An arginine on a helix of the target, a membrane protein from Fastidiosibacteraceae, is the most distinctive residue of this site: the starting binder meets it with a salt bridge, hydrogen bonds and an aromatic ring. Beside it runs a largely hydrophobic surface with charged residues around the rim.

Target sequence: MQLEHEKQDTPIFVKHYKSSELTLSQQTFSHSVIITPEKIINNNWGIKSIDELNLDTIEALIELDAHIYLLGTGATSQIPPQEIIIAFARLGKSIDFMDSAAACRTFNILANEGRRVAAAIIV

The starting design is a 63-residue minibinder: MSEEEEEELNEYLRSEFVIALVLFFDRLFGKNYEIRREGDTYYVTLPSGIVLPFRFERRRRSQ

Co-folded model of the target and the binder:
């Protein structure tokens, strides 16, 4: 098998990320998004920083039926508000958080493996 | 443990394995590396061109 010829074959994947801009499959956004490999869940997720996360703003992610939940925290790795972590834990879910570039790379890898992954990515 | 439960556990563990690889190499090389999978092995290509293999070991709960 030639690994160099393997292509990202899910409908939604990250082509490019930088601190002000996120390019999915064929569409570019200048704001945060919530995505799965099959679709964009929220293409107008209106937060710009980790400090704006609360139970209301994370609702679209936590309600998804995924096995892996990723949070891209922006240009640098940050810890989300404790209430977010607790909310996931109370549902028997865990959220993995990392800077948004790492989240994008992780999302693409897991999506290409057929994993049920959901990502909230702060741009 | 049922076969279904074992598969769900390993799916979770493999995902955590990928996350750990990404976080480790992001810390060392930023975005200047690539990860590719072949079966249970992940190949990390470093900026130097060196390729390092990391094999995911499935966890079995059979006793």
């Amino acid at each position: 098998m030639q690994l160099e010829h393997e292509k990202q074959d899910t409908p939604i994947f990250v082509k490019h990320y930088k601190s002000s801009e996120l390019t999915l499959s064929q569409q570019t956004f200048s704001h945060s998004v919530i995505i799965t490999p099959e679709k964009i869940i929220n293409n107008n997720w209106g937060i710009k920083s980790i400090d704006e996360l609360n139970l209301d703003t994370i609702e679209a992610l936590i309600e998804l039926d995924a096995h892996i939940y990723l949070l891209g925290t922006g240009a640098t790795s940050q810890i989300p508000p404790q209430e977010i972590i607790i909310a996931f834990a109370r549902l028997g879910k865990s959220i993995d958080f990392m800077d948004s570039a790492a989240a994008c790379r992780t999302f693409n890898i897991l999506a290409n493996e057929g994993r049920r992954v959901a990502a909230a990515i702060i741009v | 443990m049922s076969e279904e439960e074992e598969e769900e556990l390993n799916e979770y563990l493999r995902s955590e394995f990928v996350i750990a690889l990404v976080l480790f190499f992001d810390r060392l090389f930023g975005k200047n590396y690539e990860i590719r999978r072949e079966g249970d092995t992940y190949y990390v290509t470093l900026p130097s061109g060196i390729v390092l293999p990391f094999r995911f070991e499935r966890r079995r709960r059979s006793q």

All structures and binding effects described here are computed rather than measured. Each design is made from the running best, initially the starting sequence. Substituted positions belong to the binder, and target residues are marked as such.

Following E to K at position 11 and V to W at position 18, predicted binding is greatly reduced. Both sit on the first helix, where E11 hydrogen bonds to target H67 and lies against target R115, and V18 rests on target I109 and L110. The variant has no reliable modelled pose. Lysine may repel the arginine and tryptophan may be too bulky, but their effects cannot be separated.

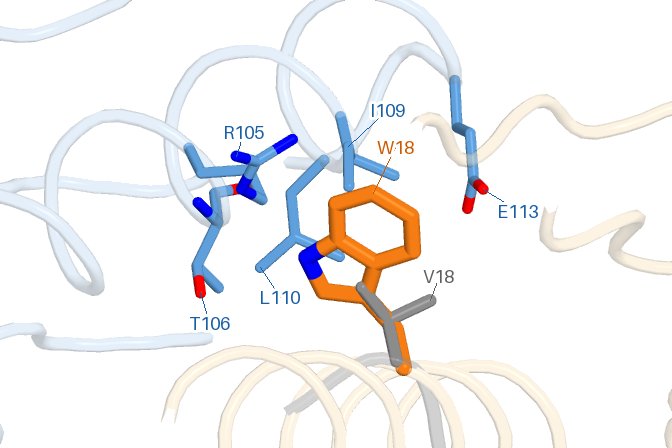
V to W at position 18, overlaid on the earlier pose, with the old side chain gray, the new one orange and target R105, T106, I109, L110 and E113 blue. Dashes in these pictures mark polar contacts in a single prediction; only those that persist from model to model count as bonds in the text.

Predicted binding by the variant with R to K at position 55 resembles that of the running best. Neither side chain keeps up a contact with the target from this third-strand position, and the substitution is not kept.

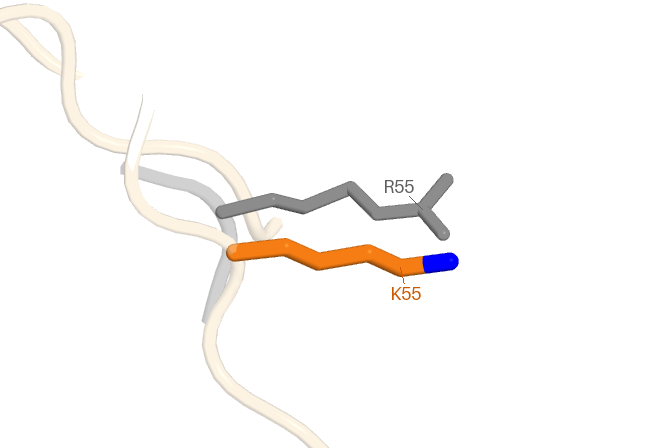
R to K at position 55, with no target residue near enough to draw.

With E to S at position 11 and I to N at position 19, computed binding suffers. Serine lacks the reach and charge that E11 offers target H67 and R115, while asparagine puts a polar amide where I19 lies against target D96. Either could weaken the helix's hold, though the variant's placement is too uncertain to tell.

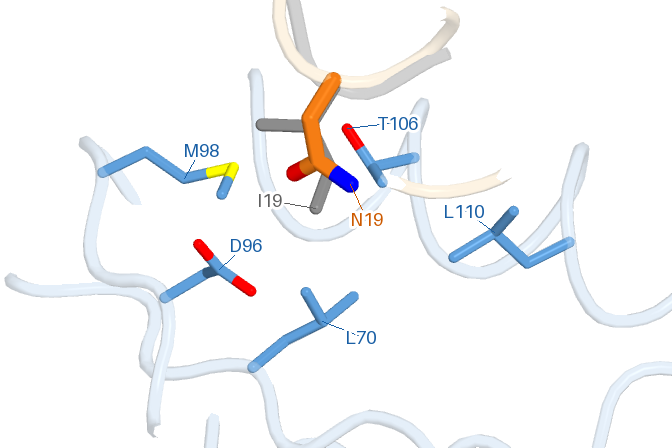
I to N at position 19, overlaid on the earlier pose near target L70, D96, M98 and L110.

The modelled interface after S to E at position 15 and R to F at position 37 is plausibly much less stable. The small S15 fits against target I68 and L110, and R37, on the first strand, forms a salt bridge with target E113. No clear pose emerges. Pressing a carboxylate onto hydrophobic residues and removing an ion pair are both likely costs.

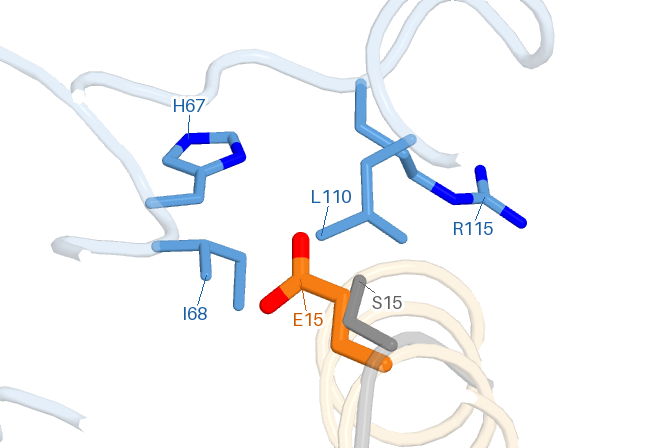
S to E at position 15, overlaid on the earlier pose near target H67, I68, L110 and R115.

Following R to Q at position 14 and L to I at position 23, predicted binding is enhanced. R14 holds a positive charge close to target R115, whereas the neutral glutamine hydrogen bonds to it. Further along the helix, position 23 loses its contact with target M98, and binder I19 gains one with target L70. Relief of repulsion is a reasonable explanation, though this design does not isolate it. Both substitutions are carried forward.

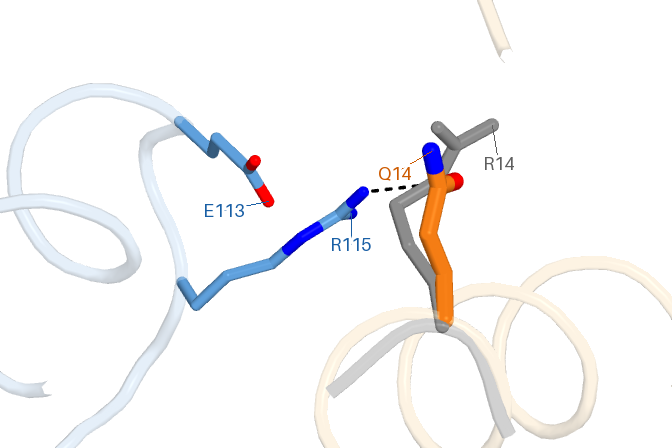
R to Q at position 14, beside target E113 and R115.

Computed binding by the variant with E to H at position 11 and Y to H at position 33 trails far behind that of the running best. There, E11 forms a salt bridge with target R115, and the loop residue Y33 lies against target R105, making both backbone and side-chain hydrogen bonds. Histidine may be a poor substitute for either the acid or the longer phenol, but the variant's contacts cannot be assigned with confidence.

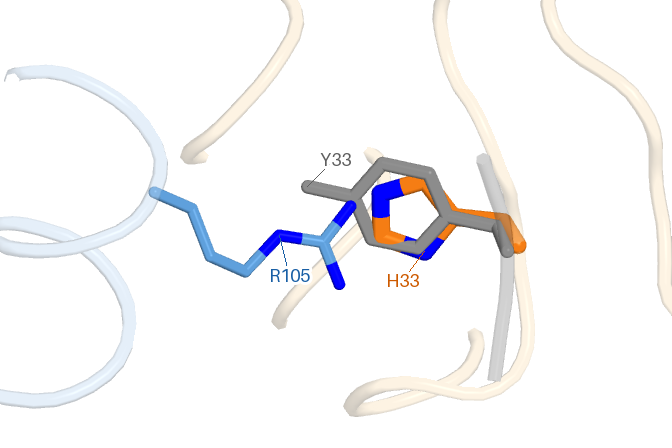
Y to H at position 33, beside target R105.

With E to Y at position 16 and V to T at position 22, predicted binding suffers badly, and no dependable pose remains. Tyrosine removes a negative charge near target D96, which ought to help, but adds a large ring. Threonine keeps the shape of V22 while bringing a hydroxyl to its contact with target A102 and R105. The bulk, the polarity or both may be responsible.

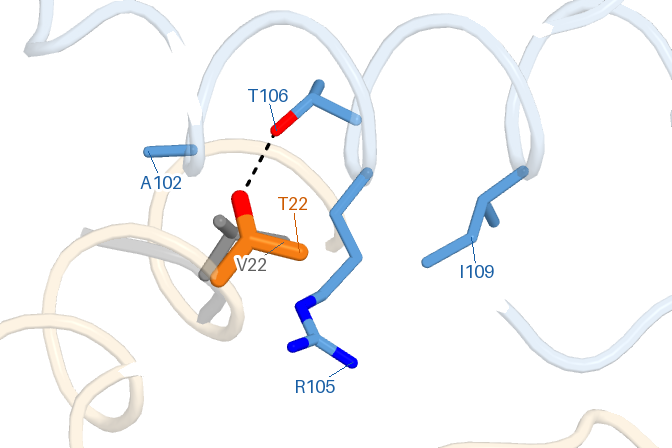
V to T at position 22, with target A102, R105, T106 and I109.

The modelled interface after V to I at position 18 is plausibly less stable. Isoleucine still touches target I109 and L110, but binder E11 loses its salt bridge to target R115, S15 leaves target L110, and I35 leaves target I109. A single added methylene seems enough to push neighbouring contacts apart, which suggests that valine already fills the space. Valine stays.

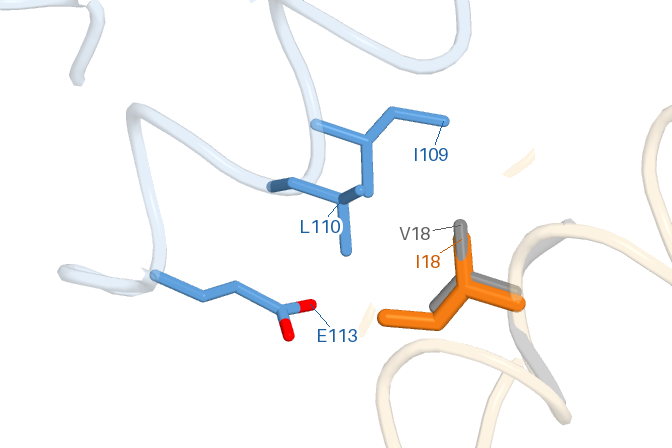
V to I at position 18, with target I109, L110 and E113.

Following K to D at position 31, binding is predicted to be enhanced. This loop position gives up a backbone hydrogen bond to target R105 and now only grazes that residue and target M1, while binder I23 comes into contact with target M98. The direct contacts explain little, but an acid is probably a better neighbour for the arginine than lysine is. This design becomes the running best.

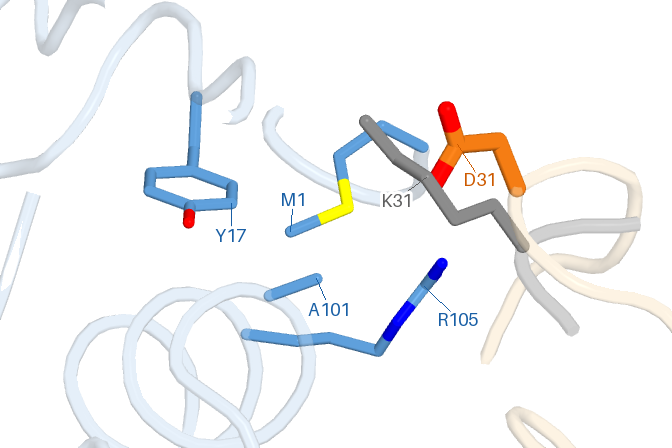
K to D at position 31, with target M1, Y17, A101 and R105.

Predicted binding by the variant with Y to L at position 12 and V to R at position 22 falls far short of the running best. Y12 normally covers target I68, and leucine offers less surface for that. Arginine brings a long cation to the place where V22 sits against target A102 and R105. Crowding and repulsion are likely, although there is no trustworthy pose to confirm them.

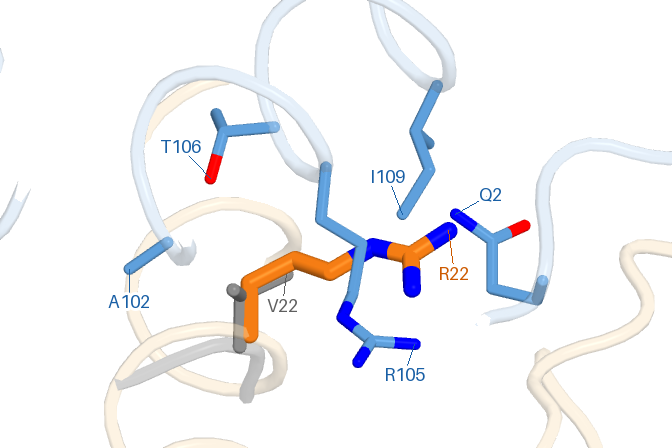
V to R at position 22, overlaid on the earlier pose near target A102, R105, T106 and I109.

With E to D at position 16 and Y to H at position 42, computed binding suffers severely. Aspartate preserves the negative charge near target D96. On the second strand, Y42 leans on target E113 and hydrogen bonds to it, a distance that the shorter histidine may not span. The variant cannot be placed reliably, so the cause stays open.

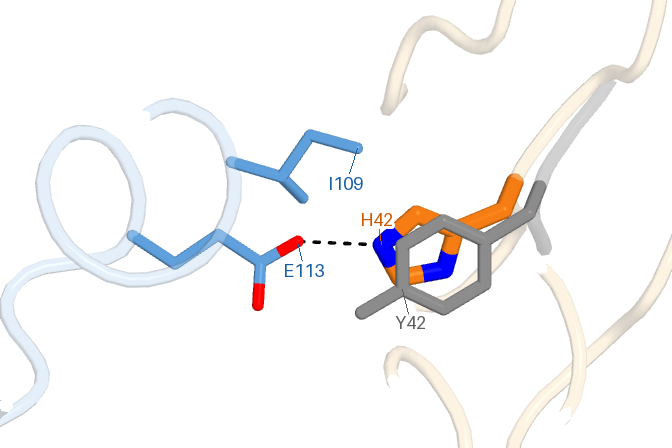
Y to H at position 42, with target I109 and E113.

The modelled interface after E to K at position 16 and D to S at position 26 is plausibly much more stable. K16 forms a salt bridge with target D96, replacing a pairing of like charges. S26 gives up the aspartate's salt bridge to target R105 and only brushes target A102, but it also removes an acid from beside target D99. Binder D31 gains a backbone hydrogen bond to target R105. Better charge matching at both positions may contribute, and both substitutions join the running best.

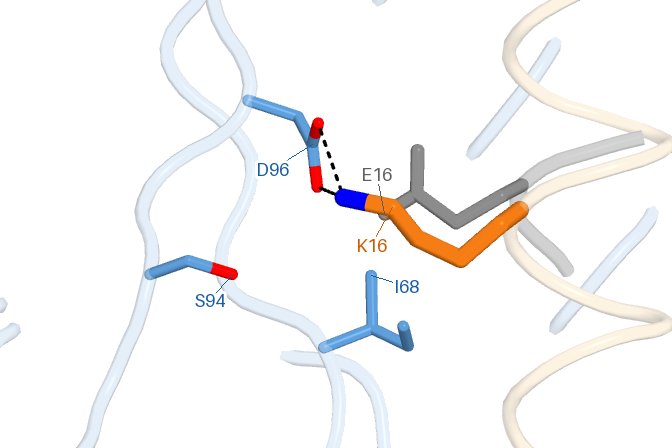
E to K at position 16, with target I68, S94 and D96.

Following K to R at position 16 and I to E at position 19, predicted binding is sharply reduced, with no settled pose. Arginine could in principle still pair with target D96. Glutamate is the likelier problem on chemical grounds: I19 lies against target I68, L70 and D96, so an acid here would face both hydrophobic side chains and a like charge.

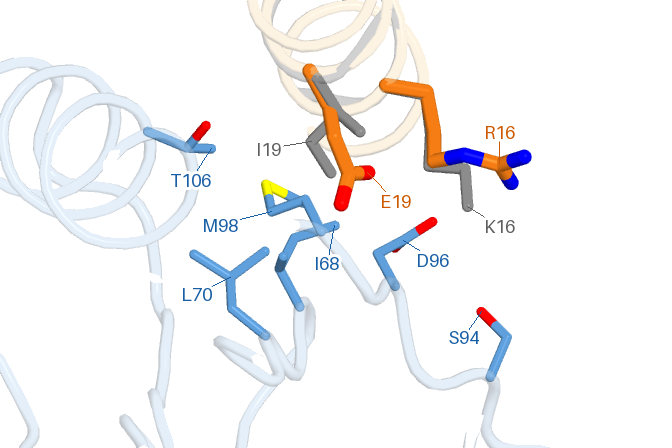
I to E at position 19 and K to R at position 16, overlaid on the earlier pose near target I68, L70, D96 and M98.

Computed binding by the variant with Y to W at position 33 resembles that of the running best. Tryptophan keeps the packing and backbone hydrogen bond with target R105 but loses the side-chain hydrogen bond. A broad aromatic face against the arginine may therefore matter more than the hydroxyl. Tyrosine is retained.

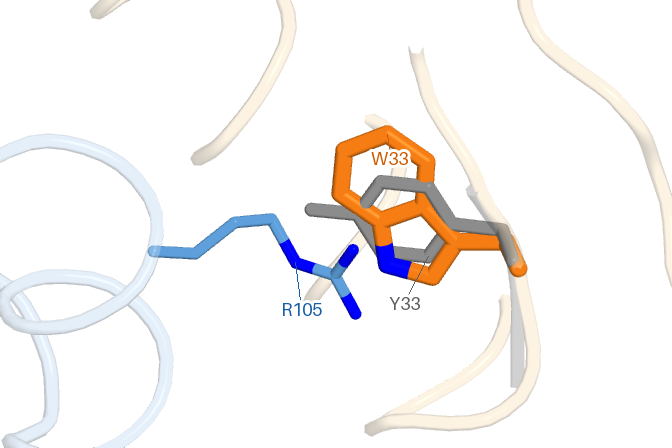
Y to W at position 33, beside target R105.

With E to Y at position 34 and R to I at position 36, predicted binding is essentially unaffected. On the first strand, position 34 trades a salt bridge with target R105 for contact with target H5, and position 36, previously free of steady contacts, just reaches target E6. The gains and losses may cancel, and neither substitution is kept.

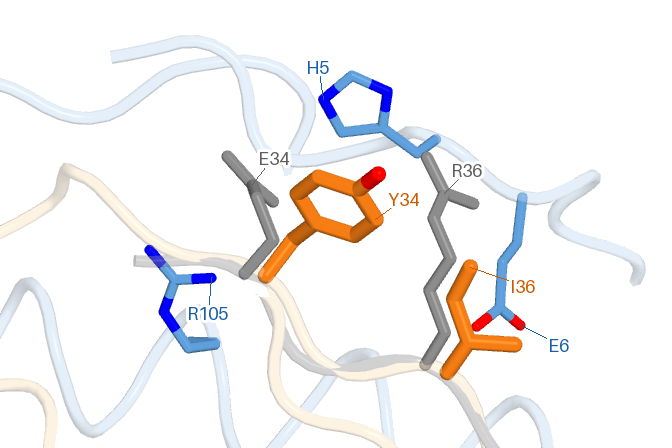
E to Y at position 34 and R to I at position 36, with target H5, E6 and R105.

The modelled interface after Q to E at position 14 and V to I at position 22 is plausibly less stable. E14 makes a salt bridge with target R115 but also sits near the acidic target E113. I22 keeps valine's contacts and adds target T106. Repulsion at the first position or crowding at the second may outweigh these new interactions.

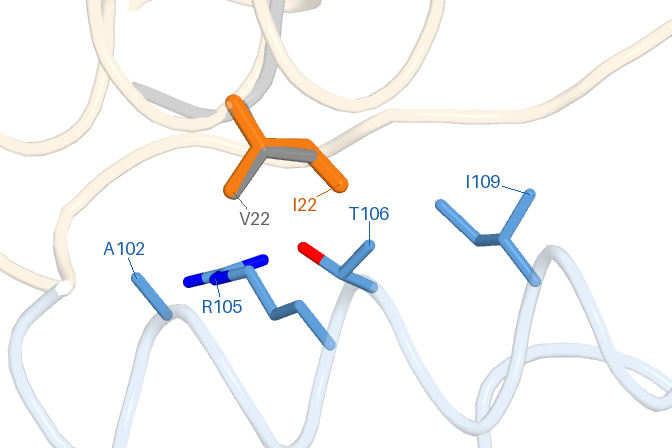
V to I at position 22, with target A102, R105, T106 and I109.

Following I to L at position 23, predicted binding is about unaltered. Both isomers touch target M98, and isoleucine stays. Since this restores the starting residue at no evident cost, glutamine at position 14 probably accounts for the earlier joint gain, although the surrounding sequence now differs.

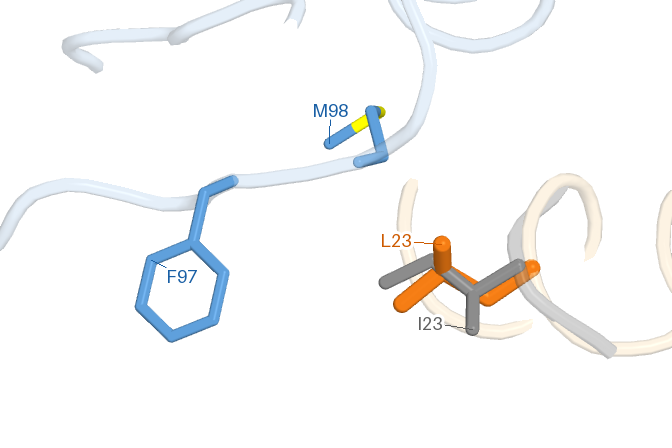
I to L at position 23, with target F97 and M98.

Computed binding by the variant with R to K at position 37 is similar to that of the running best. Lysine still lies against target E113 without forming the salt bridge, so a long, positive side chain may be sufficient here. The substitution is not adopted.

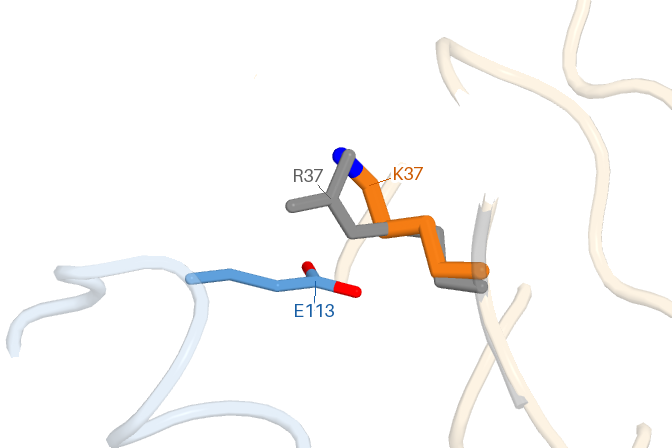
R to K at position 37, beside target E113.

The best design overall carries R to Q at position 14, E to K at position 16, L to I at position 23, D to S at position 26 and K to D at position 31. It is predicted to bind far better than the start, and its interface is modelled with confidence.

Final sequence: MSEEEEEELNEYLQSKFVIALVIFFSRLFGDNYEIRREGDTYYVTLPSGIVLPFRFERRRRSQ

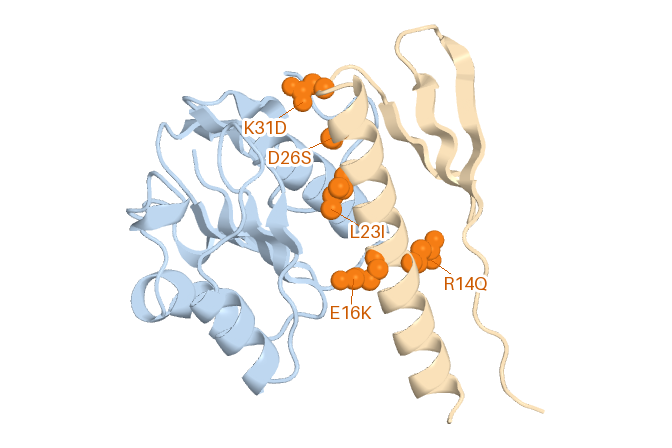
The final complex, with the target pale blue, the binder pale orange and the side chains that differ from the start as orange spheres.

The predictions favor a binder helix that lays compact side chains on the target's hydrophobic surface: S15 against target I68 and L110, V18 against target I109 and L110, I19 against target I68 and L70, and V22 against target A102 and R105. Position 23 accepts either leucine or isoleucine against target M98. Even slight extra bulk at position 18 is disfavored. Designs with a charge at position 15, 19 or 22 also fare poorly, though each includes a second substitution.

Around that core, the predictions favor matching the target's charges, with E11 and a neutral Q14 at target R115, K16 at target D96, a small uncharged residue at position 26, and aspartate over lysine at position 31. Target R105 suits a large aromatic ring at position 33, while target E113 is met by Y42 and by arginine or lysine at position 37. The main thing to avoid is like charges facing across the rim, since every predicted improvement includes the removal of a charge near a target residue of the same sign.